The target is a bacterial bifunctional deaminase-reductase C-terminal domain-containing protein.

Target sequence: MKCSVFIATSADGYIATPEGGVDWLQTAGNPKAEMGNNADMGFNAFIDSVDCMIMGRKCMEVIAAMHLTPEQWPYRDLPIVVLSKTVRKPLKGLGYHAEIFASDIGDLIKDLEGRGLKHAYVDGGATITSFINRRLINEMTITQAPILLGNGIPLFGTLEHSVMLEKPESMVFPNGFIQYTYSVGYT

Starting nanobody, numbered sequentially along the chain: QVQLVETGGGLVQPGGSLRLSCTASGFTYGDYDDHWVRQAPGKGLEWLSSISGYRGRTSYADSVKGRFTISRDNAKNTLYLQMNSLQPDDTAVYFCARIGLIAGVLTGGYWGQGTQVTVSS

Co-folded model of the target and the binder:
């Protein structure tokens, strides 16, 4: 099963403020830039390339708190797996797309493969870190906003080993955001 | 910071019309998905209408289709809801909502404070 990351950071490597806020993404960069067909910074093409989504409990809580309508839902009809050993039902606001998985990540991957799923979107810094330490992340797309937060929640927690990133591709958007895509080389 | 402010609510007789406005401020330039939602007394939230950011595609709940029209003036950063043929069961607080989705990150469901619409004879 292929597992890919698509995530935004500050220029100094944070995914959120210490309080968990992401509003700085809304105001970062040049607001008058002509983005054209790149206004989504590649998200629609990415979300169309995956066949399931895996997230941690905190990501689930953030999304549920937005009270999205079906029309506001950006994740298509993707099956969503929420990793939690303590929550037994998805929070209201995730709709029928989400299920809770409480077992080992290796068992999750086997279960998803048994369903015929081939490409997972893995979201949330703690979840991404856990997947890297299990050598499960194959590809990462990181969009860097042109802001230094100075403090916050880092994208990666403790990695057990250094991990090489390979086959770089990059794009600079007119608003000052920079996007990098790598293959992950576990050796 | 970012803000949404609804105006144009009020008291109207059955069969009447109102136009609601929602002014956005503090948001970066972009194509946002904007929505109208209402909450009748003692009820949950009811989605009414949406306008997509990129191409301005509109959608409506069956309960308001044909009576309500969503539109947006990007130059004024203002979202509108034209409400016609109002009935007493349209009585509610009306909210505008905006979803920020930046590089795949949901930045929040931003909500206005709401404006009261009362349809009464």
């Amino acid at each position: 099963m292929k597992c890919s990351v698509f995530i935004a950071t500050s220029a100094d490597g944070y995914i959120a403020t210490p309080e968990g806020g992401v509003d700085w993404l809304q105001t970062a960069g040049n607001p008058k830039a002509e983005m054209g067909n790149n206004a989504d910074m590649g998200f629609n093409a990415f979300i169309d390339s995956v066949d399931c989504m895996i997230m941690g409990r905190k990501c689930m809580e953030v999304i549920a708190a937005m009270h999205l309508t079906p029309e506001q839902w950006p994740y298509r009809d993707l099956p969503i797996v929420v990793l939690s050993k303590t929550v037994r039902k998805p929070l209201k606001g995730l709709g029928y797309h989400a299920e809770i998985f409480a077992s080992d990540i290796g068992d999750l991957i086997k279960d998803l493969e048994g369903r015929g799923l081939k490409h997972a979107y893995v979201d949330g810094g703690a979840t991404i870190t856990s997947f890297i330490n299990r050598r499960l992340i194959n590809e990462m797309t990181i969009t860097q906003a042109p802001i230094l937060l100075g403090n916050g929640i880092p994208l990666f927690g403790t990695l057990e080993h250094s991990v090489m990133l390979e086959k770089p591709e990059s794009m600079v958007f007119p608003n000052g955001f920079i996007q990098y895509t790598y293959s992950v080389g576990y050796t | 910071q970012v803000q949404l402010v609804e105006t144009g609510g009020g008291l109207v007789q059955p069969g009447g019309s109102l136009r609601l406005s929602c002014t956005a401020s503090g948001f970066t330039y972009g194509d946002y998905d904007d929505h109208w939602v209402r909450q009748a007394p003692g009820k949950g939230l009811e989605w009414l209408s949406s306008i997509s950011g990129y191409r301005g595609r509109t959608s409506y709940a069956d309960s308001v289709k044909g009576r309500f029209t969503i539109s947006r003036d990007n130059a004024k950063n203002t979202l509108y809801l034209q409400m016609n043929s109002l009935q007493p069961d349209d009585t509610a607080v009306y909210f505008c909502a905006r979803i920020g989705l930046i590089a795949g990150v949901l930045t929040g469901g931003y909500w206005g404070q709401g404006t009261q619409v009362t349809v009464s004879s």

The structures and effects on binding described here all come from computation, not from experiments.

What happens with isoleucine in place of the binder's Asp31 and asparagine in place of Gly109? Asp31, in CDR1, has no steady partner, while Gly109, in CDR3, only grazes target Met66. Predicted binding is improved, and this variant becomes the parent, the design that further substitutions build on. Ile31 rests against target Ala39 and Asp40. Asn109 meets target Met66 and Leu68, and hydrogen-bonds to Gln72 and the backbone of Met66 and His67. Both positions gain partners, so either could be responsible.

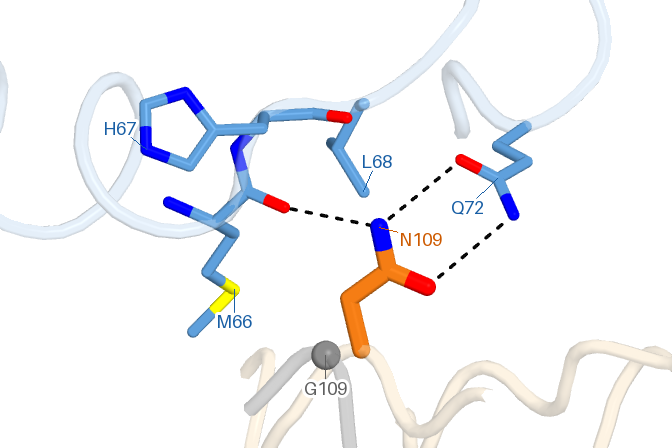
Asparagine (orange) in place of Gly109 (gray), with target Met66, His67, Leu68 and Gln72 in blue. These views use one predicted model apiece and draw its polar contacts as dashes; the text counts only contacts that most of the models share.

What about glutamate in place of that Asn109, with its links to target Met66, His67, Leu68 and Gln72? This variant is expected to be a weaker binder. Glu109 finds no lasting contact, probably because its charged side chain cannot donate hydrogen bonds and is poorly matched to methionine and leucine.

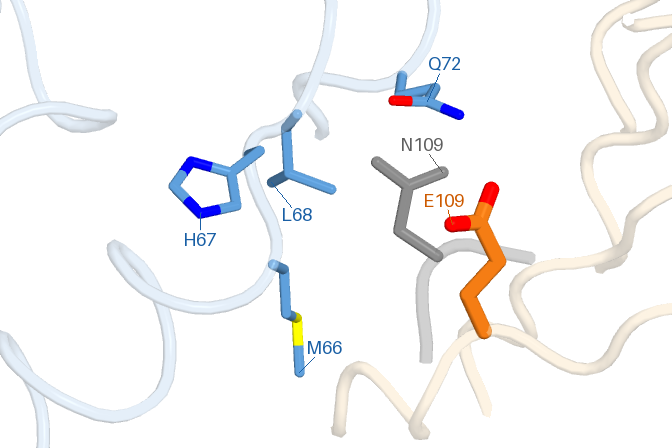
Glutamate in place of Asn109, with target Met66, His67, Leu68 and Gln72.

How does the binder take arginine in place of Gly104? This CDR3 glycine lightly brushes target Phe6, Phe43 and Tyr121. Predicted binding is sharply reduced, and the complex cannot be modelled reliably. A long, charged side chain may simply have no room among those aromatic rings.

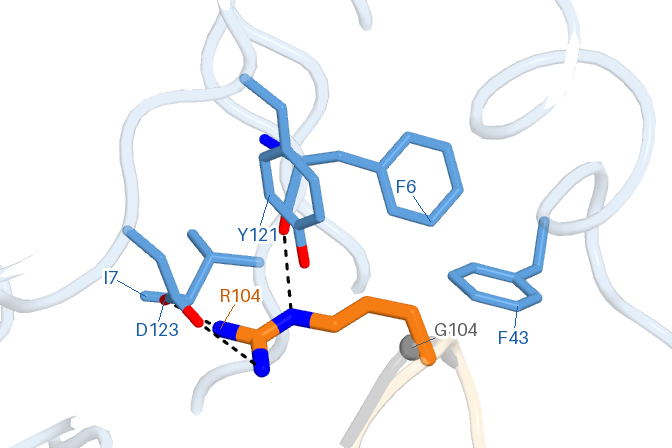
Arginine in place of Gly104, with target Phe6, Ile7, Phe43, Tyr121 and Asp123.

What comes of methionine in place of Tyr29 together with isoleucine in place of Gly108? Tyr29, in CDR1, lies against target Pro31 and Met35, and Gly108, in CDR3, just reaches Met66. The variant is expected to be a much weaker binder. Its placement on the target is too uncertain to interpret, so losing the ring and crowding position 108 are only possible explanations.

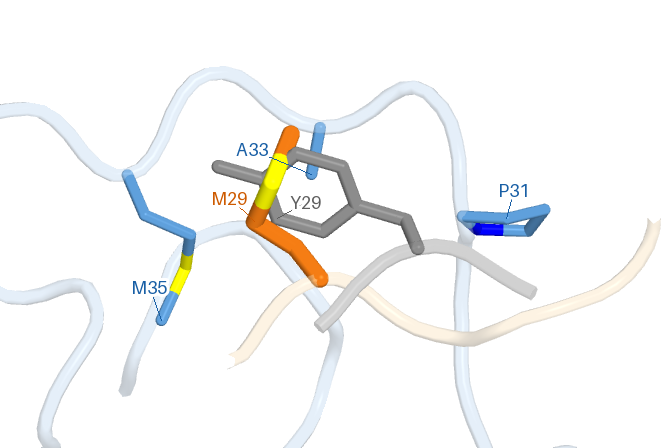
Methionine in place of Tyr29, with target Pro31, Ala33 and Met35.

What does glutamate in place of Gly100 do? The glycine sits in CDR3 without any regular target contact. Predicted binding is improved, and Glu100 is carried forward. It hydrogen-bonds to target Gln26, whose amide is a natural donor for a carboxylate. That bond plausibly helps, though other contacts shift too: binder Tyr29 gains target Phe177, while binder Leu106 loses Pro74 and Tyr75.

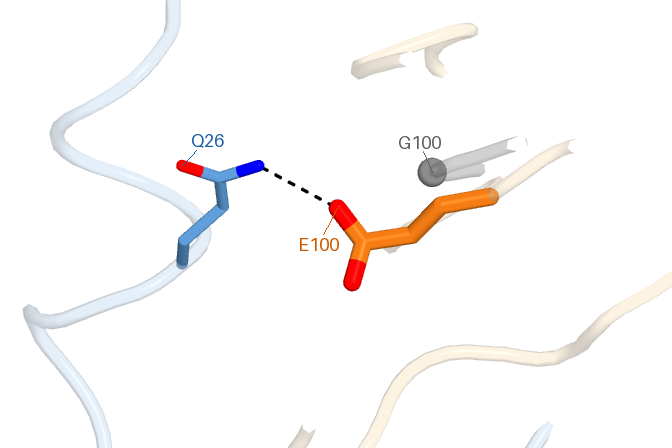
Glutamate in place of Gly100, with target Gln26.

How does a variant fare with tryptophan in place of Tyr29, serine in place of Gly53 and isoleucine in place of Asn109? In the parent, Tyr29 hydrogen-bonds to the target backbone between Leu25 and Gly29 and touches a patch including Pro31, Asn175 and Phe177. Gly53, in CDR2, has no steady partner, and Asn109 retains its bonds around target Met66.

It is expected to be a stronger binder and becomes the new parent. Trp29 bonds to the backbone of target Leu25 and spreads across Gln26 through Asn30, Met35, Asn175 and Phe177. Ile109 gives up the hydrogen bonds but stays against target Met66 and Leu68, a reasonable home for a hydrophobic side chain. Ser53 still has no partner. This variant alone cannot tell us which substitution matters.

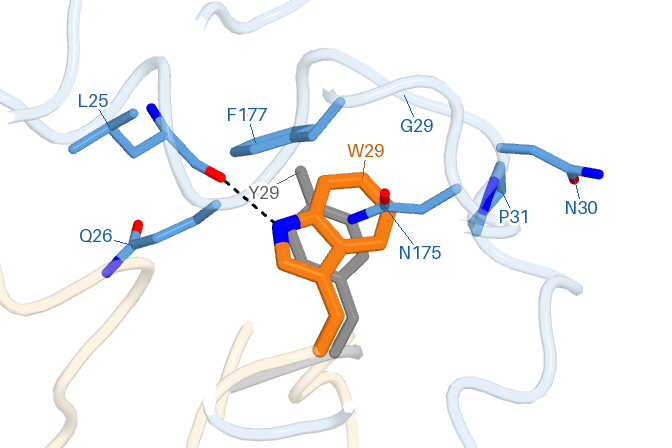
Tryptophan in place of Tyr29, with target Leu25, Gln26, Gly29, Asn30, Pro31, Asn175 and Phe177.

What is the effect of leucine in place of Tyr110, a CDR3 residue that hydrogen-bonds to target Gln26? Predicted binding is greatly reduced. Leu110 makes no stable contact, and binder Thr28 and Trp29 also lose their bonds to the target backbone. The tyrosine's reach and hydroxyl may help organize a wider network around Gln26.

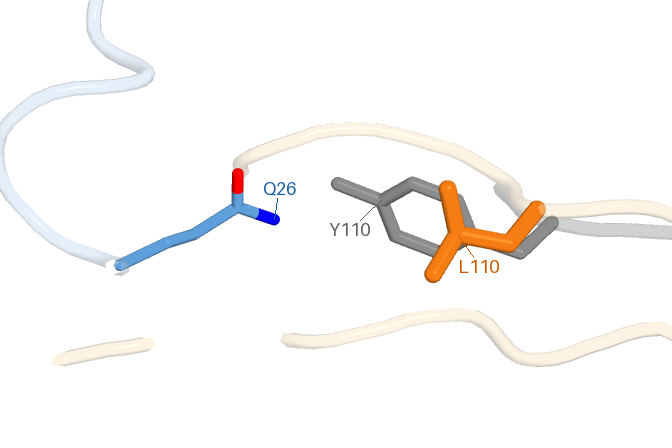
Leucine in place of Tyr110, with target Gln26.

And histidine in place of Gly108, which skims target Met66? Predicted binding is essentially unchanged, so the parent keeps its glycine. Histidine makes the same glancing contact, suggesting that its ring can be accommodated but finds little to hold.

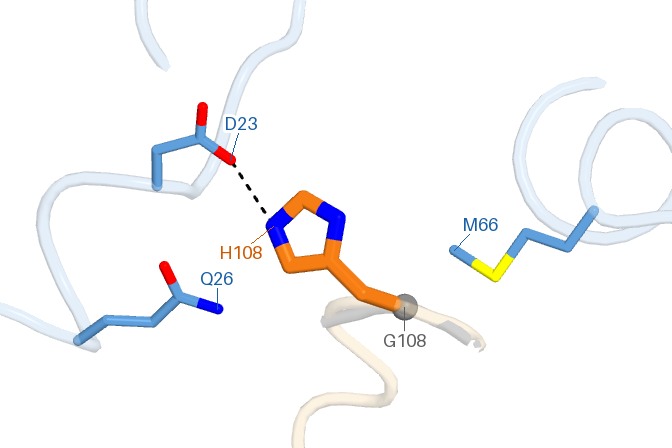
Histidine in place of Gly108, with target Asp23, Gln26 and Met66.

What follows from phenylalanine in place of Trp29, tyrosine in place of Ile99 and glutamine in place of Ile109? Trp29 lies along target Leu25 to Asn30, Ile99 in CDR3 touches Gln72 and Pro74, and Ile109 covers Met66 and Leu68. A much weaker binder is expected. Phe29 keeps target Asn175 and Phe177 but lacks a donor for the Leu25 backbone, and Gln109 loses Leu68. Tyr99 adds a hydrogen bond to target Gln72, apparently without making up for the losses. No single substitution can be blamed.

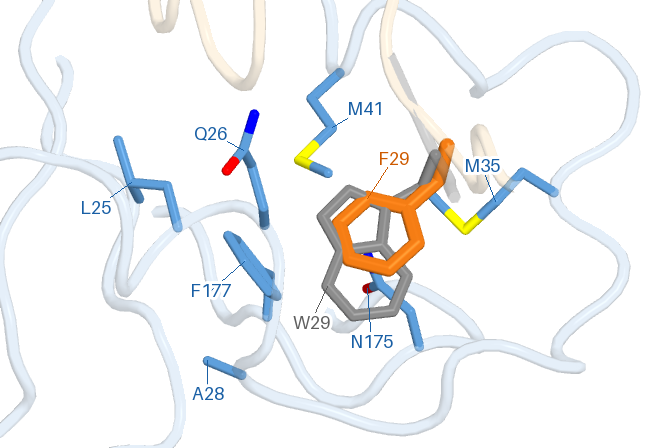
Phenylalanine in place of Trp29, with target Leu25, Gln26, Ala28, Met35, Met41, Asn175 and Phe177.

Within CDR3, what about threonine in place of Leu101, arginine in place of Thr107 and leucine in place of Ile109? On the target, Leu101 contacts Phe43, Pro74 and Tyr75, Thr107 contacts Val22 and Leu25, and Ile109 contacts Met66 and Leu68. Predicted binding is reduced by a wide margin. Arg107 forms a salt bridge with target Asp23 but leaves Leu25, while Thr101 keeps only Phe43 and Leu109 only Leu68. The combined loss of nonpolar contact likely outweighs the new charge pair.

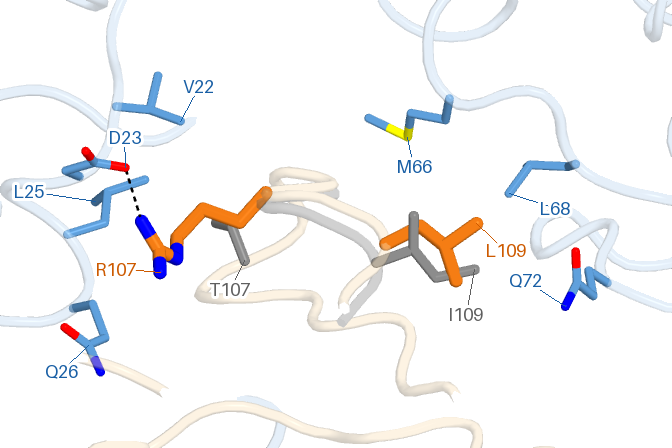
Arginine in place of Thr107 and leucine in place of Ile109, with target Val22, Asp23, Leu25, Gln26, Met66, Leu68 and Gln72.

What if the binder has leucine in place of Trp29, methionine in place of Thr107 and glutamine in place of Tyr110? The old residues converge on one stretch of the target: Trp29 bonds to the Leu25 backbone, Thr107 touches Val22 and Leu25, and Tyr110 bonds to Gln26. This is expected to be a far weaker binder. Met107 keeps the threonine's partners and adds Gln26, but Leu29 and Gln110 both disengage, making them the likelier causes.

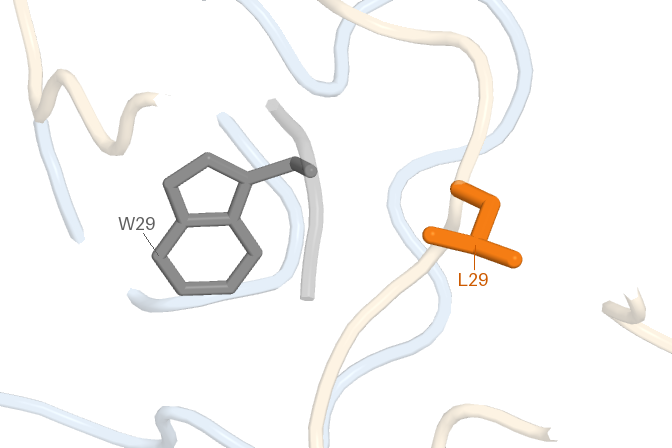
Leucine in place of Trp29, with the parent laid onto the variant's pose and no target residue near enough to draw.

How do tyrosine in place of Trp29, glycine in place of Ile31 and glutamine in place of Ile109 work together? Trp29 spans its broad patch around target Gly29 and Phe177, Ile31 touches Ala39 and Asp40, and Ile109 touches Met66 and Leu68. Predicted binding is heavily reduced. Each new residue makes a hydrogen bond to the target: Tyr29 to the Ala28 backbone, Gly31 to the Ala39 backbone and Gln109 to Gln72. These seem a poor exchange for the packing of the two isoleucines.

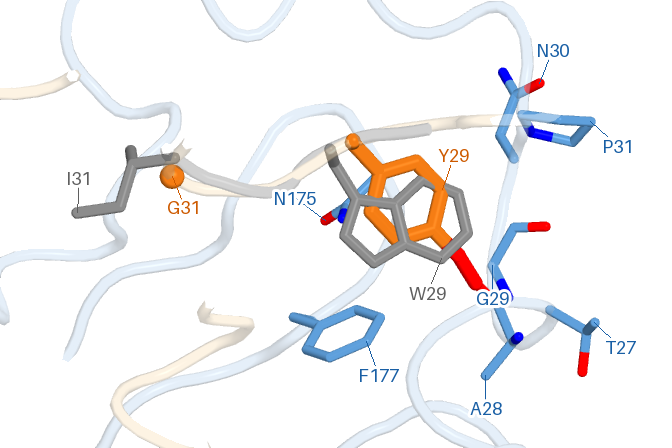
Tyrosine in place of Trp29 and glycine in place of Ile31, with target Thr27 through Pro31, Asn175 and Phe177.

What does tyrosine in place of Trp29 do alone, where the tryptophan bonds to target Leu25 and lies against the residues that follow? Predicted binding is about the same, and the parent stays. Tyr29 covers a similar surface and also hydrogen-bonds to the target backbone, so either donor-bearing ring appears to serve. By inference, the previous variant suffers from Gly31, Gln109 or both, and the gain that accompanied Trp29 may owe more to Ser53 or Ile109.

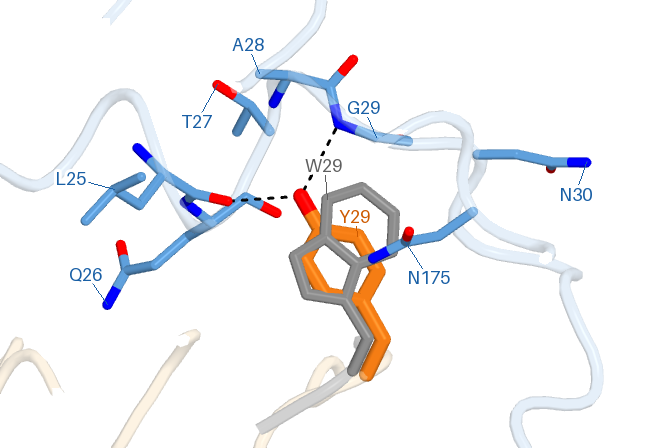
Tyrosine in place of Trp29, with target Leu25 through Asn30 and Asn175.

How about glutamate in place of Trp29, on that same surface of target Leu25 to Asn30, Met35, Asn175 and Phe177? The result is expected to be a much weaker binder. Glu29 keeps Met35 and makes a backbone bond to target Pro31, but gives up the rest of the patch and sits near target Glu34. Lost packing and repulsion between like charges probably both contribute.

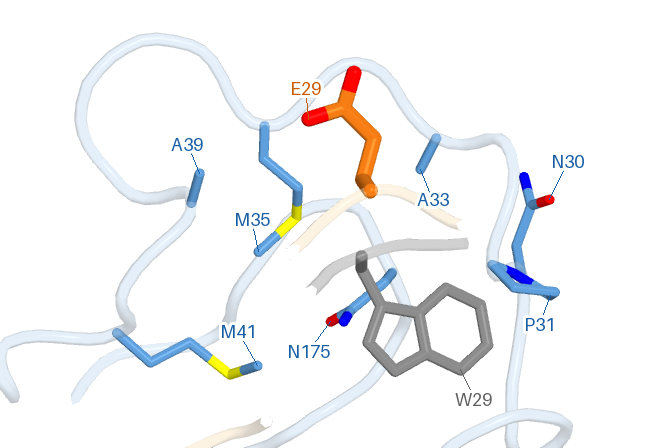
Glutamate in place of Trp29, with target Asn30, Pro31, Ala33, Met35, Ala39, Met41 and Asn175.

What changes with tyrosine in place of Leu106? This CDR3 leucine nestles among target Ile63, Met66, Pro74 and Tyr75, and its backbone bonds to Tyr75. Predicted binding is reduced. Tyr106 bonds to the Pro74 backbone instead and loses Ile63, while binder Ile99 and Leu101 both come away from Pro74. The larger ring may displace its neighbors.

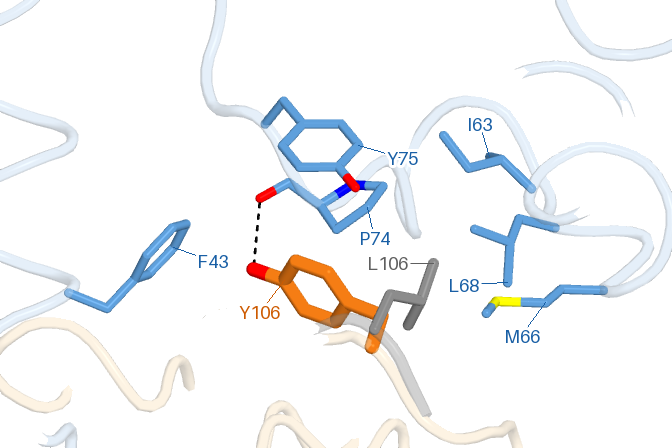
Tyrosine in place of Leu106, with target Phe43, Ile63, Met66, Leu68, Pro74 and Tyr75.

The best design overall carries Trp29, Ile31, Ser53, Glu100 and Ile109. It is expected to be a much stronger binder than the starting nanobody, and its interface is modelled with confidence.

Final sequence: QVQLVETGGGLVQPGGSLRLSCTASGFTWGIYDDHWVRQAPGKGLEWLSSISSYRGRTSYADSVKGRFTISRDNAKNTLYLQMNSLQPDDTAVYFCARIELIAGVLTGIYWGQGTQVTVSS

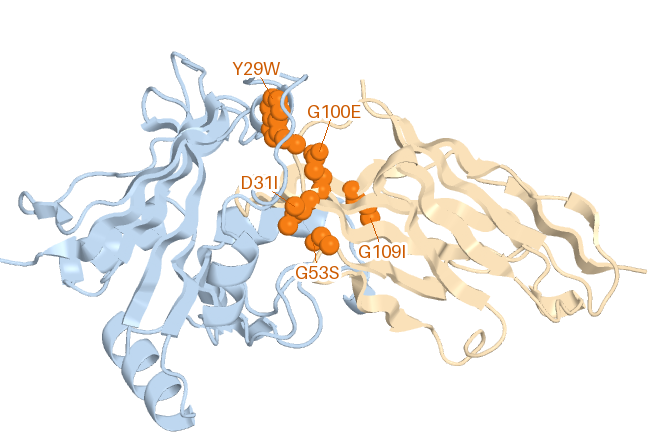
The final complex, with the target in pale blue, the binder in pale orange and the side chains that differ from the start as orange spheres.

So what does this target want? The predictions favor a largely hydrophobic CDR3, with Leu101 and Leu106 against the target surface formed by Phe43, Ile63, Pro74 and Tyr75, and Val105 and Thr107 against target Val22 and Leu25. Binder position 109 should engage both Met66 and Leu68 of the target, as isoleucine and asparagine do. Target Gln26 is the polar hub, with hydrogen bonds from binder Glu100 and Tyr110 and, at its backbone, Thr28.

In CDR1, the predictions favor an aromatic ring that can donate a hydrogen bond at position 29, either tryptophan or tyrosine. Isoleucine looks useful at 31, although its support, like that for Ile109, comes only from combined substitutions. They argue against glutamate at binder positions 29 and 109, arginine at 104, tyrosine at 106 and leucine at 110, and against giving up nonpolar packing at several positions just to gain hydrogen bonds or a salt bridge.